Student: What is the starting design, and how does it sit?

Tutor: It is a 91-residue minibinder against an LTD domain-containing protein from Bacteroidota. The structures and binding outcomes discussed here are all computed, not measured.

Target: MTQSRSTVPSRGSRAQFERRVSQLPDETRARLAKGELQAADAAFYVVKSVAGSRSQKMLRDDDNKVVGISNLSSGKLEKGSYFLLDGITLLAGTAGEGETAHDVNFNVLPDFIRNGQFELSANNTTIIDGASLELFNTSGQDVAVGHYTLDNPKMIDEQKAIELNLEWGADAPAGTFIKAILRGSVVTKA

Starting binder: SKVERIIRVLRRVLEIADRAGANPAKRKQVESALRFAERVLAAGRDDDPEAVRKVFYLLIDIANIYLGDKADEINEDNVERLADAVERKLQ

In silico complex, binder last:
């Protein structure tokens, strides 16, 4: 018996996966059901220096894939891929003298950043406009550090830029880095 | 080598930042990137594609903190433009 690759996520998340899938275009859903496409968990990430700055665009056209820095080129998905974004993690850390992003221990956003705001856009449309970065404060919660779960997963079309723009009210110290993780499911050819 | 080119650009950015009295936190980030690139060169790893990519990303990181949106104009073929753009920004 040939066991097809599962197009569903691991145990414990079936209902979430089905809700994400329902947001795909009809043709894509049909191809997924036929096994012509597959869905997989995705955690795209990017790391940026914010030293001396009061804002950062976390995803830019000049992004490159470098292990430990980013696994998403140019802030967008490849042709033929859809991304169902269901959460964002924001972390920060400080590199010591002579260190780079590769040496940073990422943890909670510092207060001055967390007191700022963010905007999330994709498909040439603002999804979240000017919301407080306090949404990423998971202190005292039984969830991952710095994780914000979207109430409704957002479908992001192939080749559309994803924009995650942060602002805060004070210059970040030297050595400050922010890491963003985009969590969800990606749909590609099987 | 591409690493040697990037080292020269970062040294120019550092000189420009010193001349302009620029933000100390940003200057220190340039210095850290420069030290990393110099270590890659000293180790003879400037022909290692992964080391070169890491050095280039550090240059792009500097472009992002100084230039914001205009950082998208900087690529592997025009790295020297970073110093010119930073100079214009800090005037």
């Amino acid at each position: 018996m040939t066991q097809s690759r599962s197009t569903v996520p691991s145990r414990g998340s079936r209902a979430q996966f089905e809700r994400r899938v329902s947001q795909l275009p009809d043709e894509t859903r049909a191809r997924l059901a036929k096994g012509e496409l597959q869905a997989a968990d995705a955690a795209f990430y990017v790391v940026k220096s914010v030293a001396g700055s009061r804002s950062q665009k976390m995803l830019r056209d000049d992004d490159n894939k470098v292990v430990g820095i980013s696994n998403l080129s140019s802030g967008k998905l490849e042709k033929g891929s859809y991304f169902l974004l269901d959460g964002i993690t924001l972390l920060a850390g400080t590199a010591g003298e002579g260190e780079t992003a590769h040496d940073v221990n990422f943890n909670v956003l510092p207060d001055f950043i967390r007191n700022g705001q963010f905007e999330l856009s994709a498909n040439n449309t603002t999804i979240i406009d000017g919301a407080s970065l306090e949404l990423f404060n998971t202190s005292g919660q039984d969830v991952a550090v710095g994780h914000y779960t979207l109430d409704n997963p957002k479908m992001i079309d192939e080749q559309k830029a994803i924009e995650l723009n942060l602002e805060w009210g004070a210059d970040a110290p030297a050595g400050t880095f922010i890491k963003a993780i985009l969590r969800g499911s990606v749909v590609t050819k099987a | 080598s591409k690493v040697e080119r990037i080292i020269r650009v970062l040294r120019r950015v550092l000189e420009i930042a010193d001349r302009a009295g620029a933000n100390p936190a940003k200057r220190k980030q340039v210095e850290s990137a420069l030290r990393f690139a110099e270590r890659v060169l000293a180790a003879g790893r400037d022909d290692d594609p992964e080391a070169v990519r890491k050095v280039f990303y550090l240059l792009i990181d500097i472009a992002n903190i100084y230039l914001g949106d205009k950082a998208d104009e900087i690529n592997e073929d025009n790295v020297e433009r970073l110093a010119d753009a930073v100079e214009r920004k800090l005037q």

The binder's second helix lies against target G52, S49, A174 and E97. Its third meets target S49, T100 and H102, and the following loop reaches target K57 and R60.

Student: The first step combines N23L and Q29N. Binder N23 hydrogen-bonds to target D171 and the G52 backbone, while Q29 rests on target S49. What happens?

Tutor: The pair comes out far behind in the prediction, with no reliable placement on the target. Leucine's side chain cannot hydrogen-bond and asparagine is shorter than glutamine, so either could be responsible.

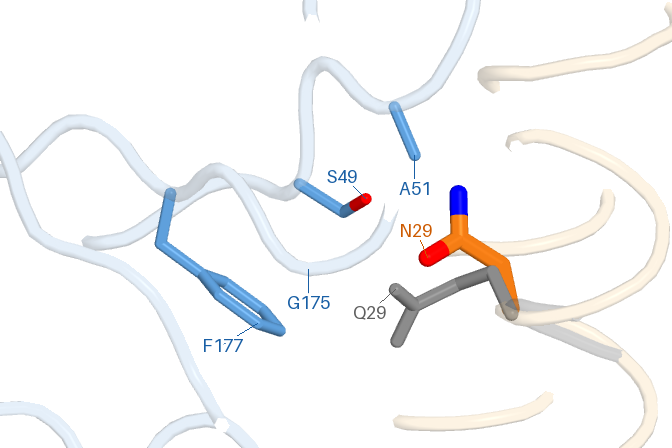
Q29N overlaid on the earlier pose near target S49, A51 and G175, with the old side chain gray, the new one orange and target residues blue. These views use one predicted model apiece and draw its polar contacts as dashes; the description keeps to bonds found in a majority of the models.

Student: What about S32A with D69Y? Binder S32 grazes target G98 and E99, and D69 forms salt bridges with target K57 and R60.

Tutor: This also falls far behind, without a convincing pose. Losing the charge pairing is a plausible cause, though S32A is not tested separately.

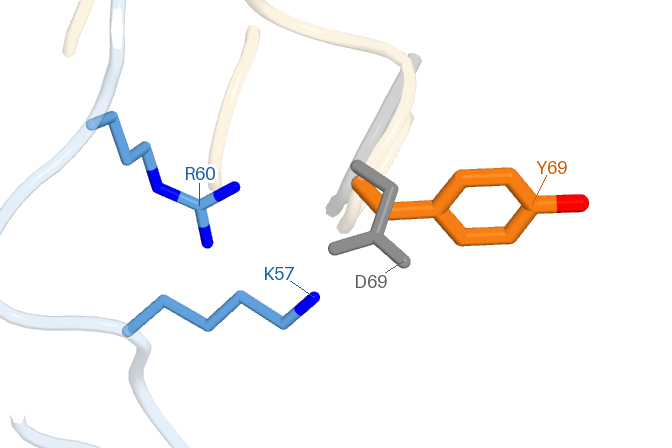
D69Y overlaid on the earlier pose beside target K57 and R60.

Student: And L67P, at a binder loop position with no lasting target contact?

Tutor: It comes out ahead in the prediction and becomes the baseline. The proline rests against target R60 and the pose shifts. Binder Q29 trades target S49 for A51 and the G175 backbone, and K54 meets target T100, while binder F36 and R53 lose contacts. Proline may stiffen the loop in a useful shape.

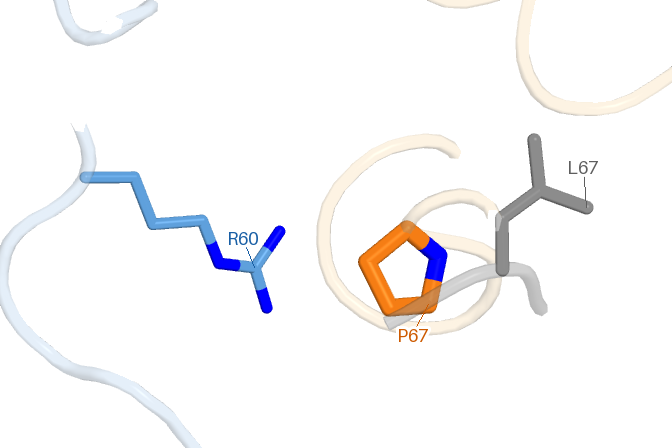
L67P beside target R60.

Student: Binder N64 lies against target K48 and S49, and its backbone hydrogen-bonds to target Q56 and R60. How does N64K fare?

Tutor: The prediction puts it far behind, and no dependable pose emerges. A long, positive side chain may fit poorly beside the target's own lysine and arginine.

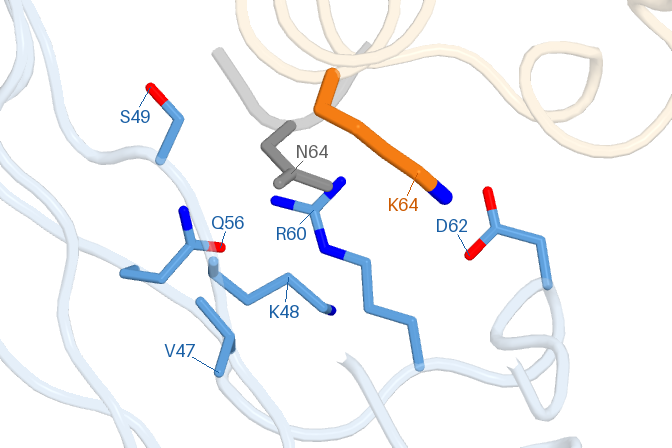
N64K near target K48, S49, Q56 and R60.

Student: What does K54Y do, given that this lysine in the binder's third helix touches target T100?

Tutor: It comes out behind. The binder adopts a different pose, with the tyrosine against target E18, V21 and L32. Perhaps the ring suits the original site less well than a flexible lysine.

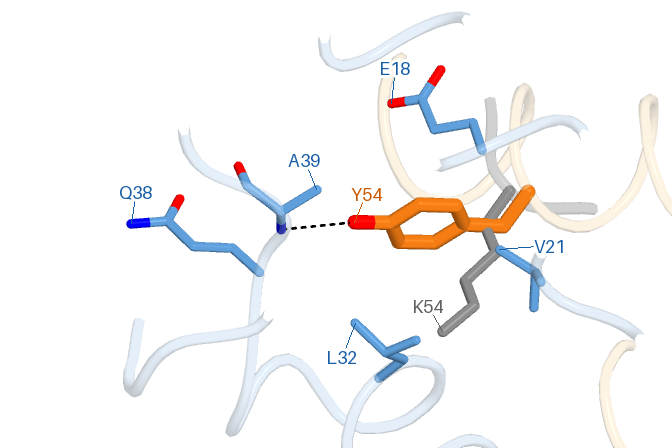
K54Y near target E18, V21 and L32, with the old binder overlaid on the new pose.

Student: Suppose binder N64, with its contacts to target K48, S49, Q56 and R60, takes the mutation N64Y?

Tutor: That lands far behind too. Tyrosine keeps only the contact with target K48, and the backbone hydrogen bonds disappear. Since it is uncharged, size may be the problem it shares with lysine.

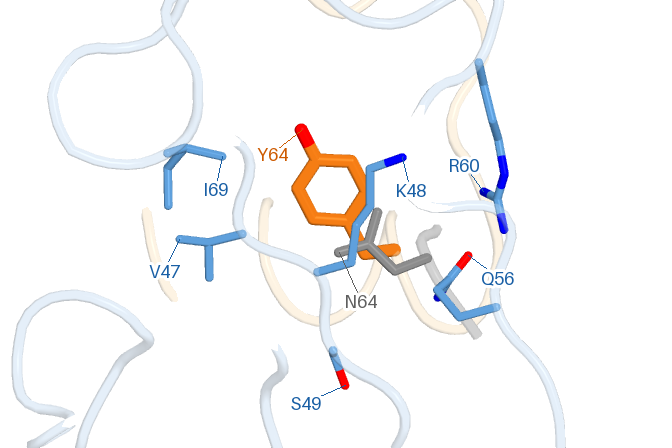
N64Y near target K48, S49, Q56 and R60.

Student: Next is N23D with L58Y. Binder N23 touches target G52 and hydrogen-bonds to D171, and L58 sits on target G98 and T100.

Tutor: Together they come out far behind, with the pose unresolved. Aspartate could repel target D171, and tyrosine could crowd the G98 loop, but the effects cannot be separated.

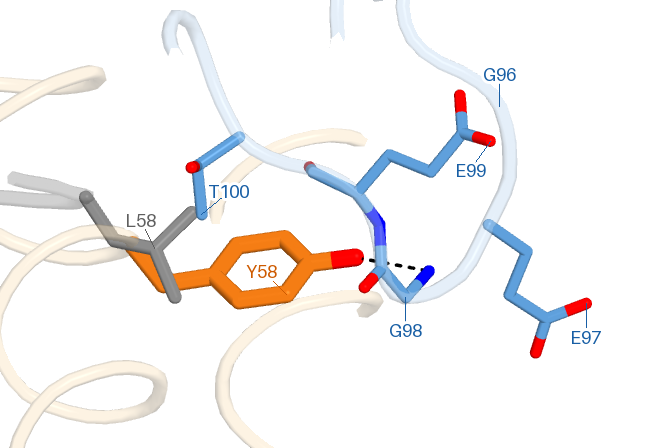
L58Y beside the target loop from G96 to T100.

Student: How about K26R with I74L? Binder K26 leans on target G52, and I74 makes no regular contact.

Tutor: The prediction places this pair ahead, so both join the baseline. Arginine keeps the G52 contact and adds a hydrogen bond to target S53, while L74 stays off the interface. Binder N23 loses its bond to target D171, and binder N64 its contact with S49. The new hydrogen bond may help, but neither mutation is isolated.

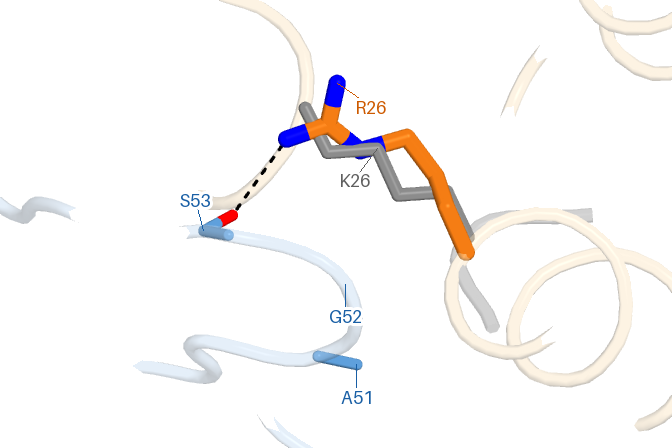
K26R beside target A51, G52 and S53.

Student: Binder A71 is another loop residue without a stable contact. What comes of A71P?

Tutor: It comes out far behind. The proline only brushes target N64, and binder D61 loses its contact with target S49. Restricting the backbone here may distort the loop.

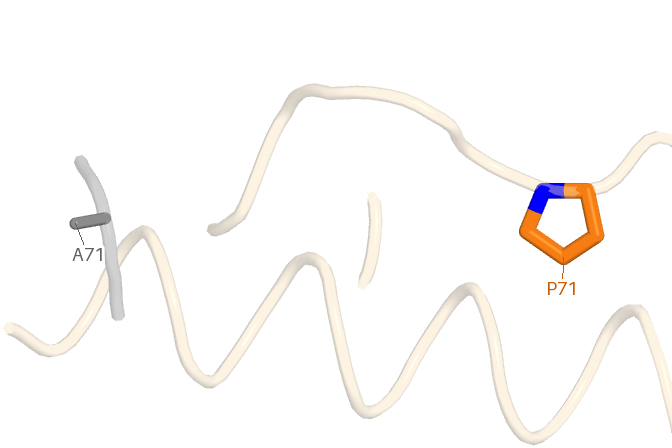
A71P with the old binder overlaid on the new pose and no target residue close enough to draw.

Student: And N64K on the present baseline, where binder N64 touches target K48 and its backbone still bonds to Q56 and R60?

Tutor: Again it is far behind, with no trustworthy pose. The intervening mutations apparently make no room for a larger side chain.

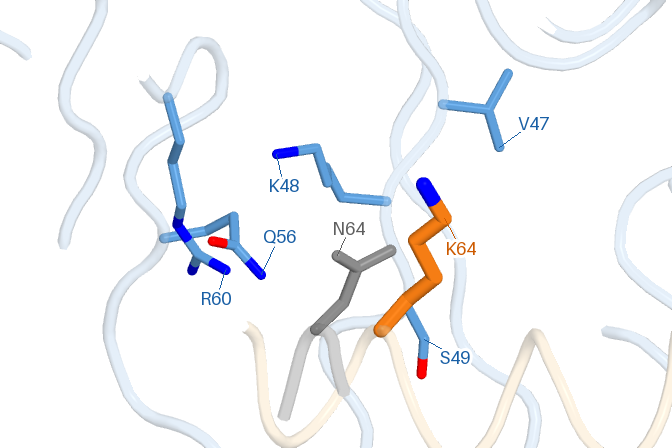
N64K near target V47, K48, S49, Q56 and R60.

Student: What about I60R? That isoleucine in the binder's third helix has no consistent target contact.

Tutor: This mutation comes out ahead and is carried into the baseline. The arginine hydrogen-bonds to target H102 and the pose shifts. Binder K54 gains a salt bridge with target D103, D61 meets T100, and Q29 bonds to S49 instead of contacting A51 and G175. Binder A25 leaves target A174. A long polar side chain seems to reach a partner that isoleucine cannot.

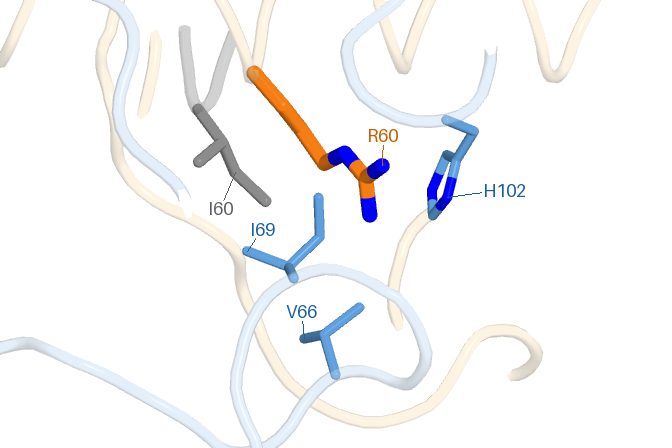
I60R near target V66, I69 and H102.

Student: Binder A25 now rests on target P173. How does A25G compare?

Tutor: It comes out about level, so the baseline keeps alanine. Glycine only skims the target around G52 and P173, while binder N23 gains contact with target D171 and Q29 with A51. These may offset the lost methyl group.

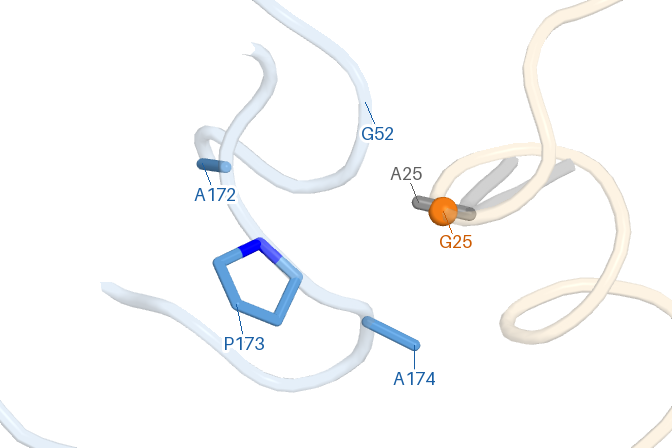
A25G near target G52, A172, P173 and A174.

Student: What if A25G, at that P173 contact, is combined with A71P, where the binder's alanine has no firm contact?

Tutor: The combination falls behind in the prediction. Glycine again skims the target, and proline finds no lasting partner. Since A25G alone is neutral, proline is the likely cost, though the contacts do not show why.

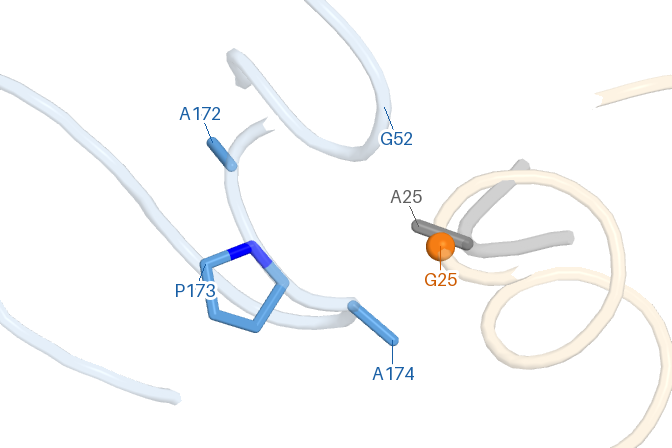
A25G, from the paired variant, near target G52, P173 and A174.

Student: And I6A with G68P? I6, in the binder's first helix, has no sustained target contact, and G68 grazes target N64, K65 and V66.

Tutor: They come out far behind. A6 remains off the interface, P68 brushes target D62, and the pose shifts. Despite some contacts gained, the binder loses its links from Q29 to target S49, K54 to D103 and D61 to T100. Alanine might loosen the fold, or proline might strain the loop.

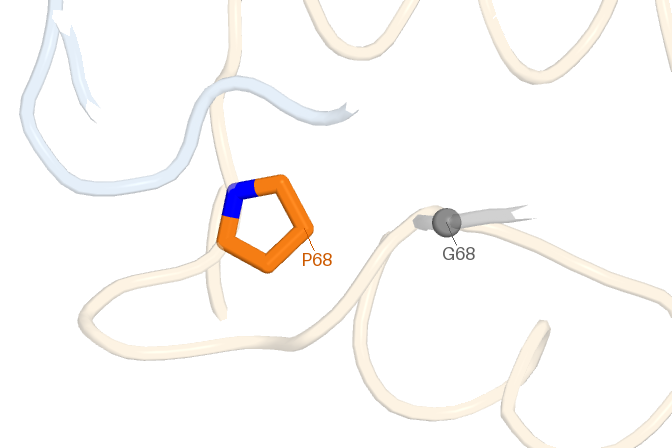
G68P with the old binder overlaid on the new pose and no target residue close enough to draw.

Student: Binder K54 touches target T100 and pairs with D103. What does K54E do?

Tutor: The prediction leaves it far behind, without a credible pose. Reversing the charge probably turns attraction to target D103 into repulsion.

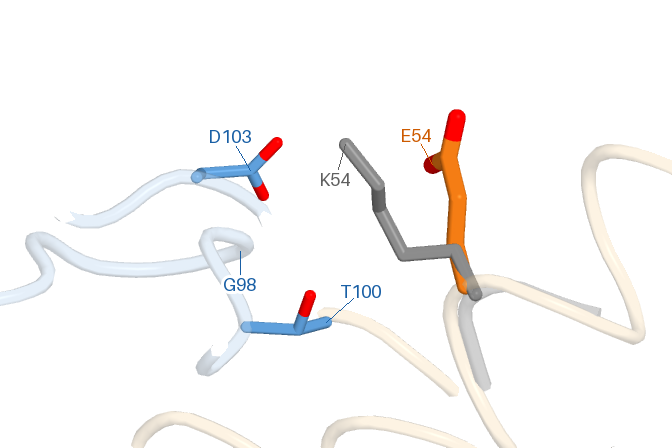
K54E overlaid on the earlier pose near target G98, T100 and D103.

Student: Which design is best overall?

Tutor: The one carrying K26R, I60R, L67P and I74L. It comes out far ahead of the start in the prediction, with a confidently modelled interface.

Final binder: SKVERIIRVLRRVLEIADRAGANPARRKQVESALRFAERVLAAGRDDDPEAVRKVFYLLRDIANIYPGDKADELNEDNVERLADAVERKLQ

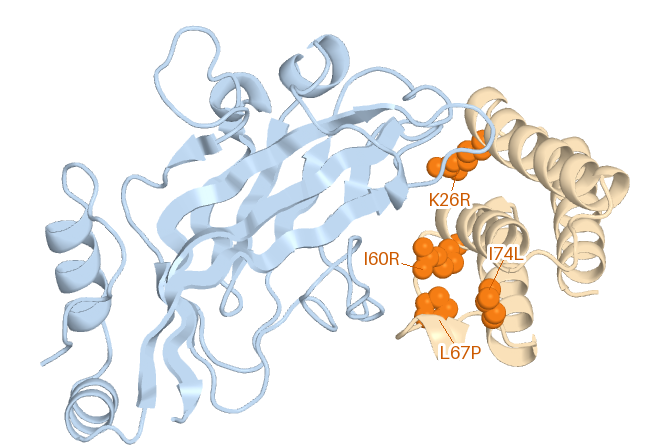
The final complex, with the target pale blue, the binder pale orange and side chains that differ from the start as orange spheres.

Student: So what does this target want from a binder?

Tutor: The predictions favor long, positive side chains on the binder's third helix: K54 toward target D103 and R60 toward target H102. Nearby, binder Y57, L58 and D61 cover target T100. In the following loop they favor proline at 67 and a compact asparagine at 64, against target K48 and S49.

At the other edge, the best model has polar binder residues forming hydrogen bonds: N23 with target G52 and D171, R26 with S53, and Q29 with S49. Binder R35 and R39 pair with target E97. These roles are not tested individually.

The predictions argue against lysine or tyrosine at binder position 64, glutamate or tyrosine at 54, and proline at 71. Mutations at 6, 23, 29, 32, 58, 68 and 69 fall behind only in pairs, so they warrant caution without individual blame.